# Designing a minibinder for the flagellar chaperone FliS

The target is the flagellar secretion chaperone FliS from Eubacteriales, and the sequence shown may be one domain of the protein.

Target sequence: MIAKDPYKSYQQNAVLSAAPEELTTMLYQRLVKDLKLARESVEKKDIEAAHRCITHAQDIIAHLLDTLDTSYEVGQNLQLMYDYMNRRLVEANIKKDPEILREIAGYAAELRDTWVQAVKQVKTGVAAGS

The binder is an 85-residue helical miniprotein.

Starting binder sequence: MSAIVRVYPELLEIVERWRGENIKDDAEFQEYVSRKIEEWERFVRENEGETDPEKQREIFREITVYYLNIVISILAYRVRKAEAQ

The site on the target is mostly helical, taking in E21, residues from E73 to R87 and from Y107 to V126, and G129 in a loop. The binder's third helix lies along it, flanked by contacts from the first and second helices.

All structures and binding effects here are computed, and only experiments could confirm them. Each variant carries changes to the binder and is compared with the reference, the best design up to that point.

## Variant 1

Q: Briefly, what do E58->D and R61->E do to predicted binding?

A: They impair it. Both lie in the third helix. R61 forms a salt bridge with the target's E21, whereas E61 rests against target Q12 and L16. D58 adds a backbone hydrogen bond with Q12, where E58 has no stable contact. Reversing the charge that pairs with E21 plausibly costs more than these contacts repay. The starting design remains the reference.

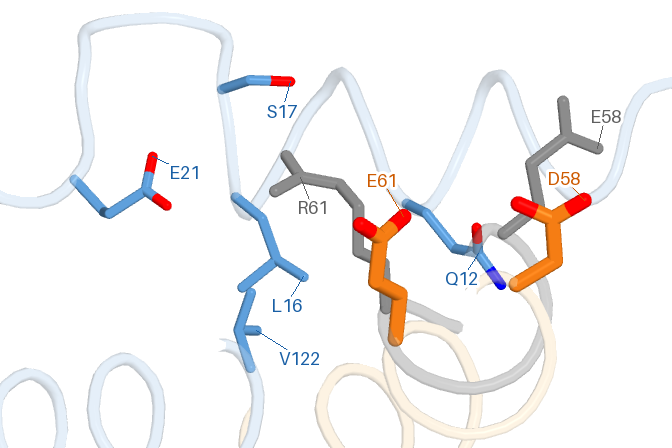
R61->E and E58->D near target Q12, L16 and E21, with old side chains in gray, new ones in orange and target residues in blue. Here and below, any dashes link polar atoms that lie close in one sampled model; a bond that most other predictions lack is treated as absent in the text.

## Variant 2

Q: Indicate whether L11->A with T64->V raises, lowers or preserves predicted binding.

A: The pair preserves it. In the first helix, A11 only grazes the target's Q121, which L11 lies against. In the third, V64 keeps threonine's contact with target A118 and adds Q121 and V122. Binder A3 also meets target A128. A loss at one position may offset a gain at the other. Neither change is kept.

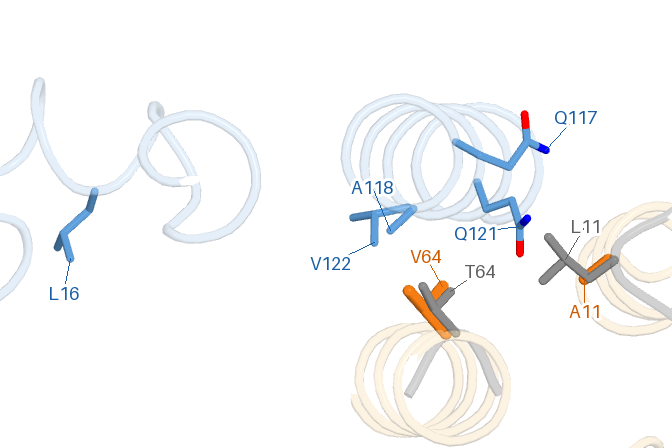
T64->V and L11->A beside target A118, Q121 and V122.

## Variant 3

Q: Determine whether the E10->S, Y32->W variant retains, exceeds or falls short of the reference's predicted binding.

A: It falls short. E10, in the first helix, hydrogen-bonds to target Q121, and Y32, in the second, to target E73. The short serine and the bulky tryptophan scarcely reach those partners, and binder Y67 loses contact with target Q117. Any of these losses could contribute, and the pair is dropped.

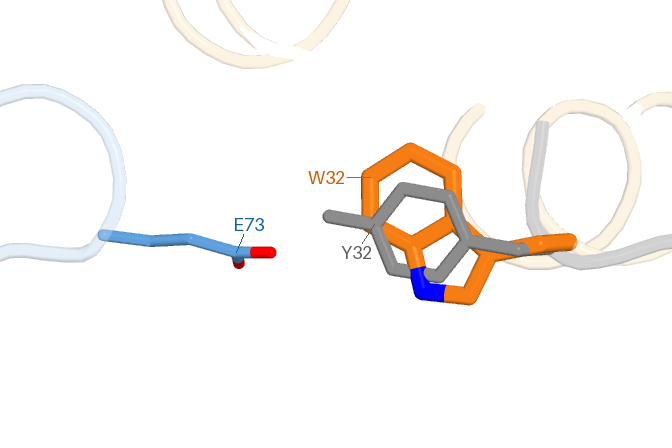
Y32->W beside target E73.

## Variant 4

Q: After F60->Q and V79->W, how well does this binder bind?

A: Far less well than before, by prediction. The model cannot place this variant on the target with confidence, so its contacts are unknown. In the reference, F60 covers target Q121, V122 and G125, while V79 nestles among target L80, Y84 and Y107. Glutamine may be too polar for the first patch, or tryptophan too large for the second. Both are discarded.

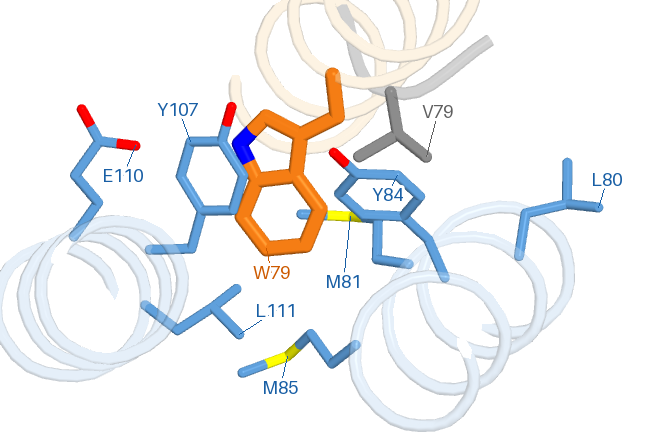
V79->W among target L80, M81, Y84 and Y107.

## Variant 5

Q: Briefly, how do R6->L and V71->L affect predicted binding?

A: They impair it severely. R6, in the first helix, only brushes target A128, and L6 has no lasting contact. L71, in the third, sits against target T114 just as valine does. Binder W18 loses contact with target E110, but these small differences do not explain so large a drop. The reference stays.

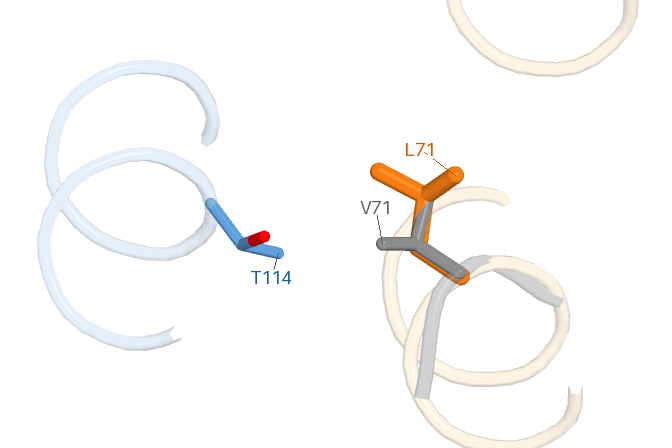
V71->L beside target T114.

## Variant 6

Q: Indicate whether Q56->R with L75->M raises, lowers or preserves predicted binding.

A: The pair raises it. Early in the third helix, Q56 just skims target G129, while the longer R56 hydrogen-bonds to the backbone of target A128. M75 keeps leucine's contacts with target M81 and E110 and also reaches L111, perhaps because a flexible, unbranched chain fits further between the helices. Binder S73 loses its hydrogen bond to target N77. Either change could supply the gain, and both enter the new reference.

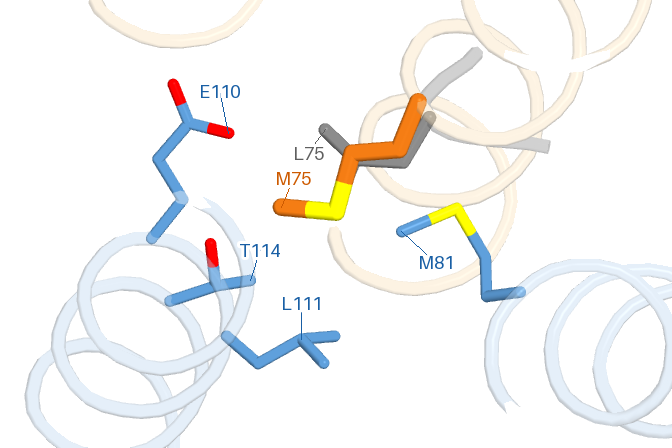
L75->M among target M81, E110, L111 and T114.

## Variant 7

Q: Determine whether the Y32->Q, L68->I variant retains, exceeds or falls short of the reference's predicted binding.

A: It retains it. Q32 gives up tyrosine's hydrogen bond and packing with target E73, suggesting that this contact is dispensable. I68, in the middle of the third helix, meets target W115 and A118 as leucine does, so either nonpolar shape seems acceptable. Neither change is adopted.

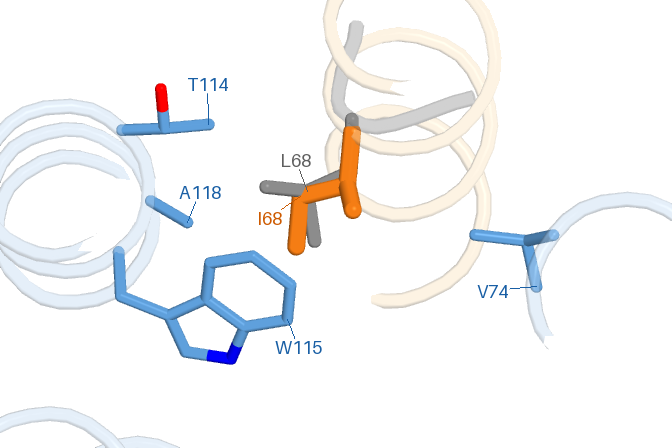
L68->I beside target W115 and A118.

## Variant 8

Q: After E62->W and V79->L, how well does this binder bind?

A: Much less well than before, the model predicts. E62, in the third helix, has no stable target contact. W62 lies against the target's Y7, K8, S9 and Q12, hydrogen-bonding to Q12 and the Y7 backbone. L79 keeps target Y84 and Y107 but trades L80 for M81.

Binder S73 regains its bond to N77, yet binder L11 loses target Q117 and binder Y67 loses its hydrogen bond to the target's T114 backbone. The added bulk may shift the binder on its main site. The pair is dropped.

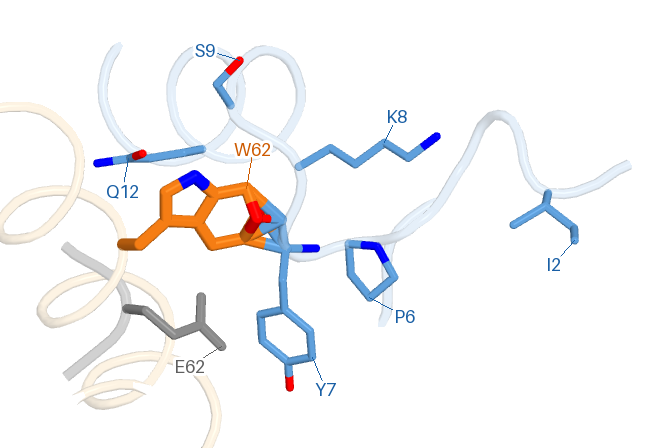
E62->W near target Y7, K8, S9 and Q12.

## Variant 9

Q: Briefly, what is the predicted effect of Y32->V and P53->S on binding?

A: Essentially none. V32 does not engage target E73, while position 53, early in the third helix, only grazes target G129 as either proline or serine. Binder S73 recovers its bond to target N77. Again Y32 looks replaceable, which hints that the loss in variant 3 comes from S10 or from tryptophan's bulk. The reference stays.

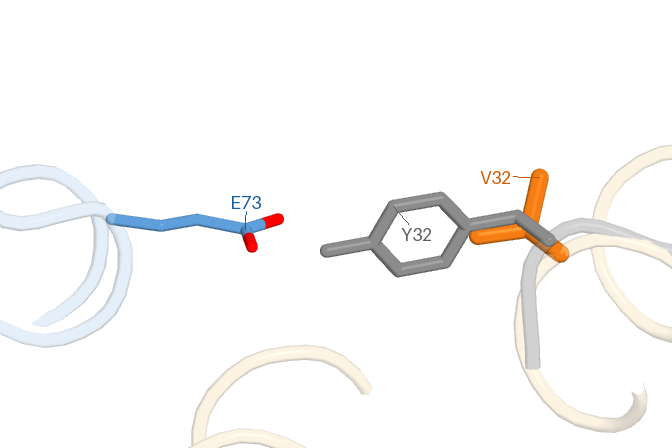
Y32->V beside target E73.

## Variant 10

Q: Indicate whether Y32->K with F43->I raises, lowers or preserves predicted binding.

A: The pair lowers it sharply. K32 replaces tyrosine's hydrogen bond with a salt bridge to target E73, and binder S73 bonds to target N77. Position 43, also in the second helix, has no stable target contact either way. However, binder L11 pulls away from target Q117 and Q121, and binder I14 from Q117. F43 may help hold the first helix in place, though its role is not isolated. Neither change is kept.

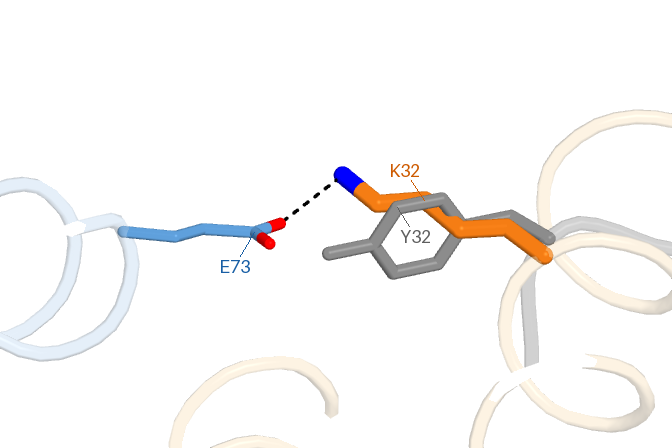
Y32->K beside target E73.

## Variant 11

Q: Determine whether the A76->P, R78->E variant retains, exceeds or falls short of the reference's predicted binding.

A: It falls far short, and no reliable bound arrangement emerges. In the reference, A76 rests on target N77 and R78 forms a salt bridge with target E110. Proline tends to break helices, and glutamate would put a negative charge opposite E110. Either could disrupt this stretch of the third helix, and both are discarded.

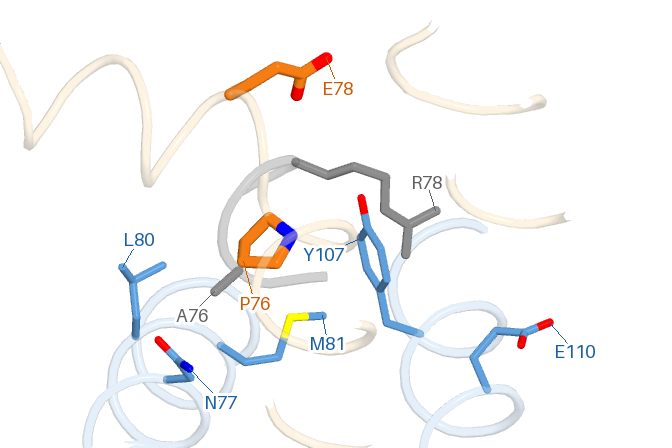
A76->P and R78->E near target N77 and E110.

## Variant 12

Q: After R61->V and N69->L, how well does this binder bind?

A: Far less well than before, in the prediction. V61 loses arginine's salt bridge to target E21 and hardly reaches target V122. Further along the helix, N69 only brushes target V74, whereas L69 lies against both V74 and the charged E73. Binder S73 regains its bond to target N77. With variant 1, this suggests that arginine matters at 61, although both variants carry another change. The reference stays.

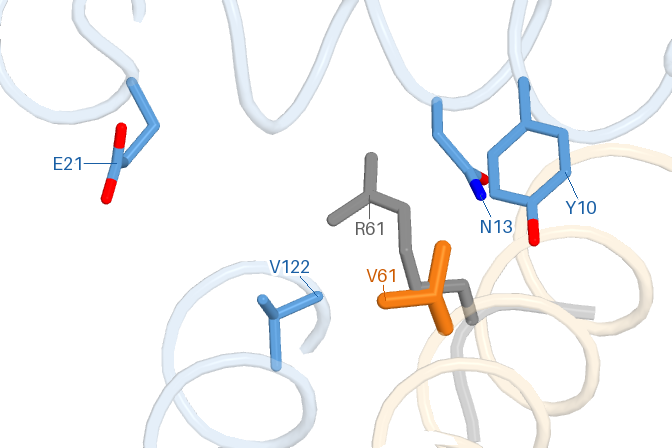
R61->V near target E21 and V122.

## Variant 13

Q: Briefly, what do F60->I and T64->V do to predicted binding?

A: They improve it. F60 lies on target G125 and A128 in the reference, and the smaller I60 keeps only G125. One helical turn away, V64 adds target V122 to threonine's contact with A118, and binder R61 now leans on V122 too.

Replacing a hydroxyl with a methyl group plausibly suits this nonpolar patch. T64->V brings no net gain in variant 2, where L11->A may mask it, so the credit here belongs to the pair. Both changes enter the new reference.

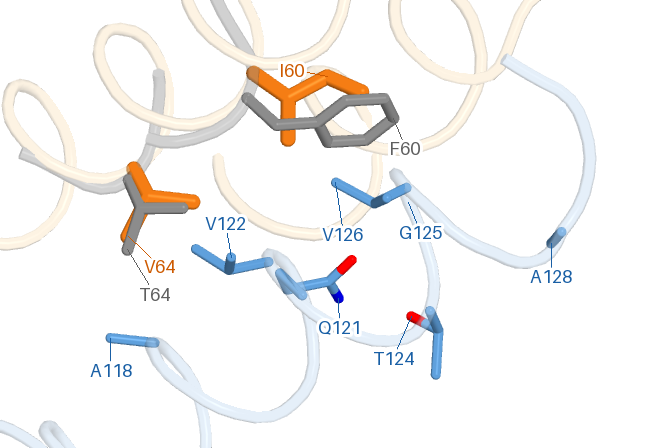
T64->V and F60->I beside target A118, V122, G125 and A128.

## Variant 14

Q: Indicate whether A3->V with A82->L raises, lowers or preserves predicted binding.

A: The pair preserves it. At the start of the first helix, V3 meets target A128 where A3 meets G125. At the end of the third, A82 skims target Y84, and L82 adds only glancing contact with E103 and Y107. Binder R78 and V79 gain contact with target Y107 and M81, respectively. Extra nonpolar bulk at these edges seems to add little, and neither change is kept.

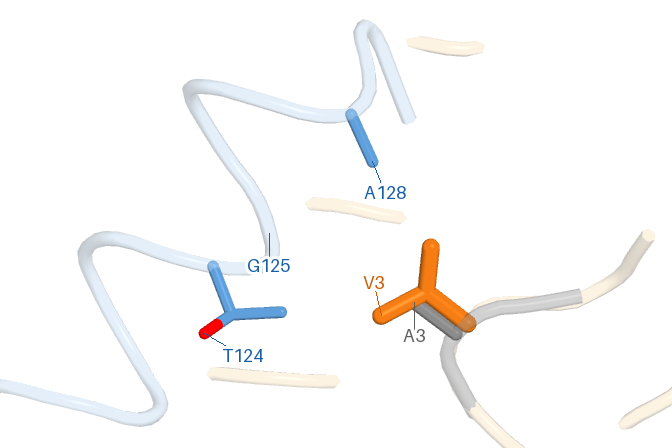
A3->V near target G125 and A128, with the old binder laid onto the new pose.

## Variant 15

Q: Determine whether the K36->E, E83->R variant retains, exceeds or falls short of the reference's predicted binding.

A: It retains it. E36, in the second helix, loses lysine's salt bridge to target E73. R83, near the binder's end, still lies against target Y84 but loses glutamate's salt bridge to target R87. These peripheral charge pairs may contribute little because water competes for them. The reference stays.

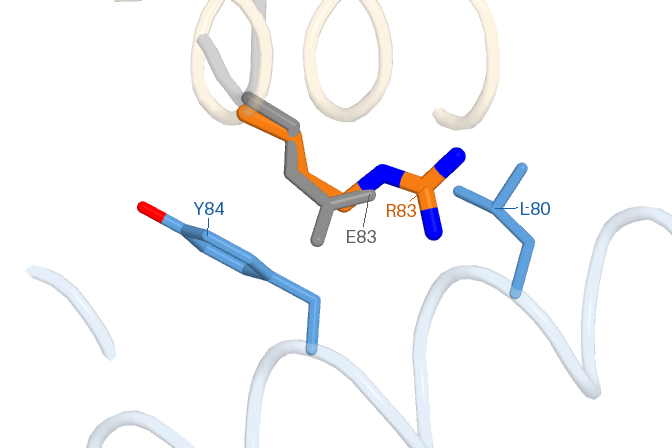
E83->R beside target L80 and Y84, with the old binder laid onto the new pose.

## Variant 16

Q: After V71->I and A82->R, how well does this binder bind?

A: Probably about as well as before, by prediction. I71 keeps valine's contact with target T114. Unlike the small A82, R82 hydrogen-bonds to target Y84 and forms a salt bridge with target E103, but it also approaches the like-charged target R88, which may cancel the benefit. Binder R61 recovers its bridge to target E21, and binder V79 meets target M81. The pair is not adopted.

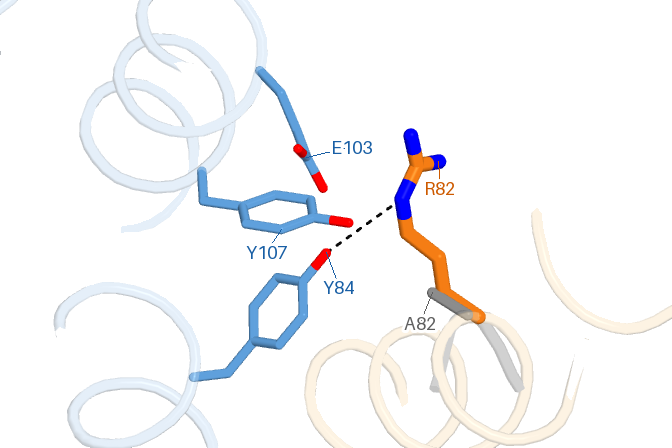
A82->R near target Y84, E103 and Y107, with the old binder laid onto the new pose.

## The resulting design

The best design is variant 13, which carries Q56->R, F60->I, T64->V and L75->M. It is predicted to bind far better than the start, with a confidently modelled interface.

Final binder sequence: MSAIVRVYPELLEIVERWRGENIKDDAEFQEYVSRKIEEWERFVRENEGETDPEKRREIIREIVVYYLNIVISIMAYRVRKAEAQ

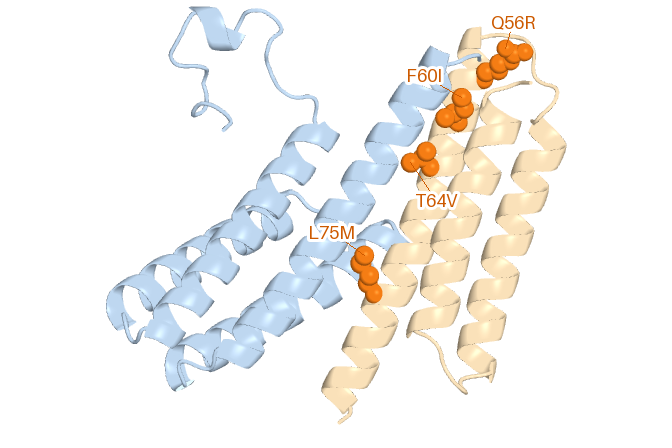
The whole final complex, with the target in pale blue, the binder in pale orange and the side chains that differ from the start as orange spheres.

## What this target wants

The predictions favor an unbroken third helix with a moderately sized nonpolar face. Binder I60 and V64 cover target A118, V122 and G125. Binder Y67 and V71 meet T114, L68 and I72 meet W115, M75 reaches M81 and L111, and V79 sits among L80, Y84 and Y107. Isoleucine appears tolerated at 68 and 71. Alongside, the first helix lies against target Q117 and Q121, with binder E10 hydrogen-bonding to Q121.

The predictions also favor keeping arginine at binder position 78, opposite target E110, and at 61, although the latter's bridge to E21 comes and goes. R56 arrives with an improvement, but its hydrogen bond does not persist in the final model. Binder positions 3, 36, 53, 82 and 83 seem permissive, as does 32 for glutamine or valine.

Since the changes come in pairs, the cautions are inferences: avoid proline at 76, larger side chains at 79, tryptophan at 62, glutamine at 60, leucine at 6, 69 or 71, and replacing F43. New contacts at the margins do not reliably improve predicted binding, especially when packing along the central helices is lost.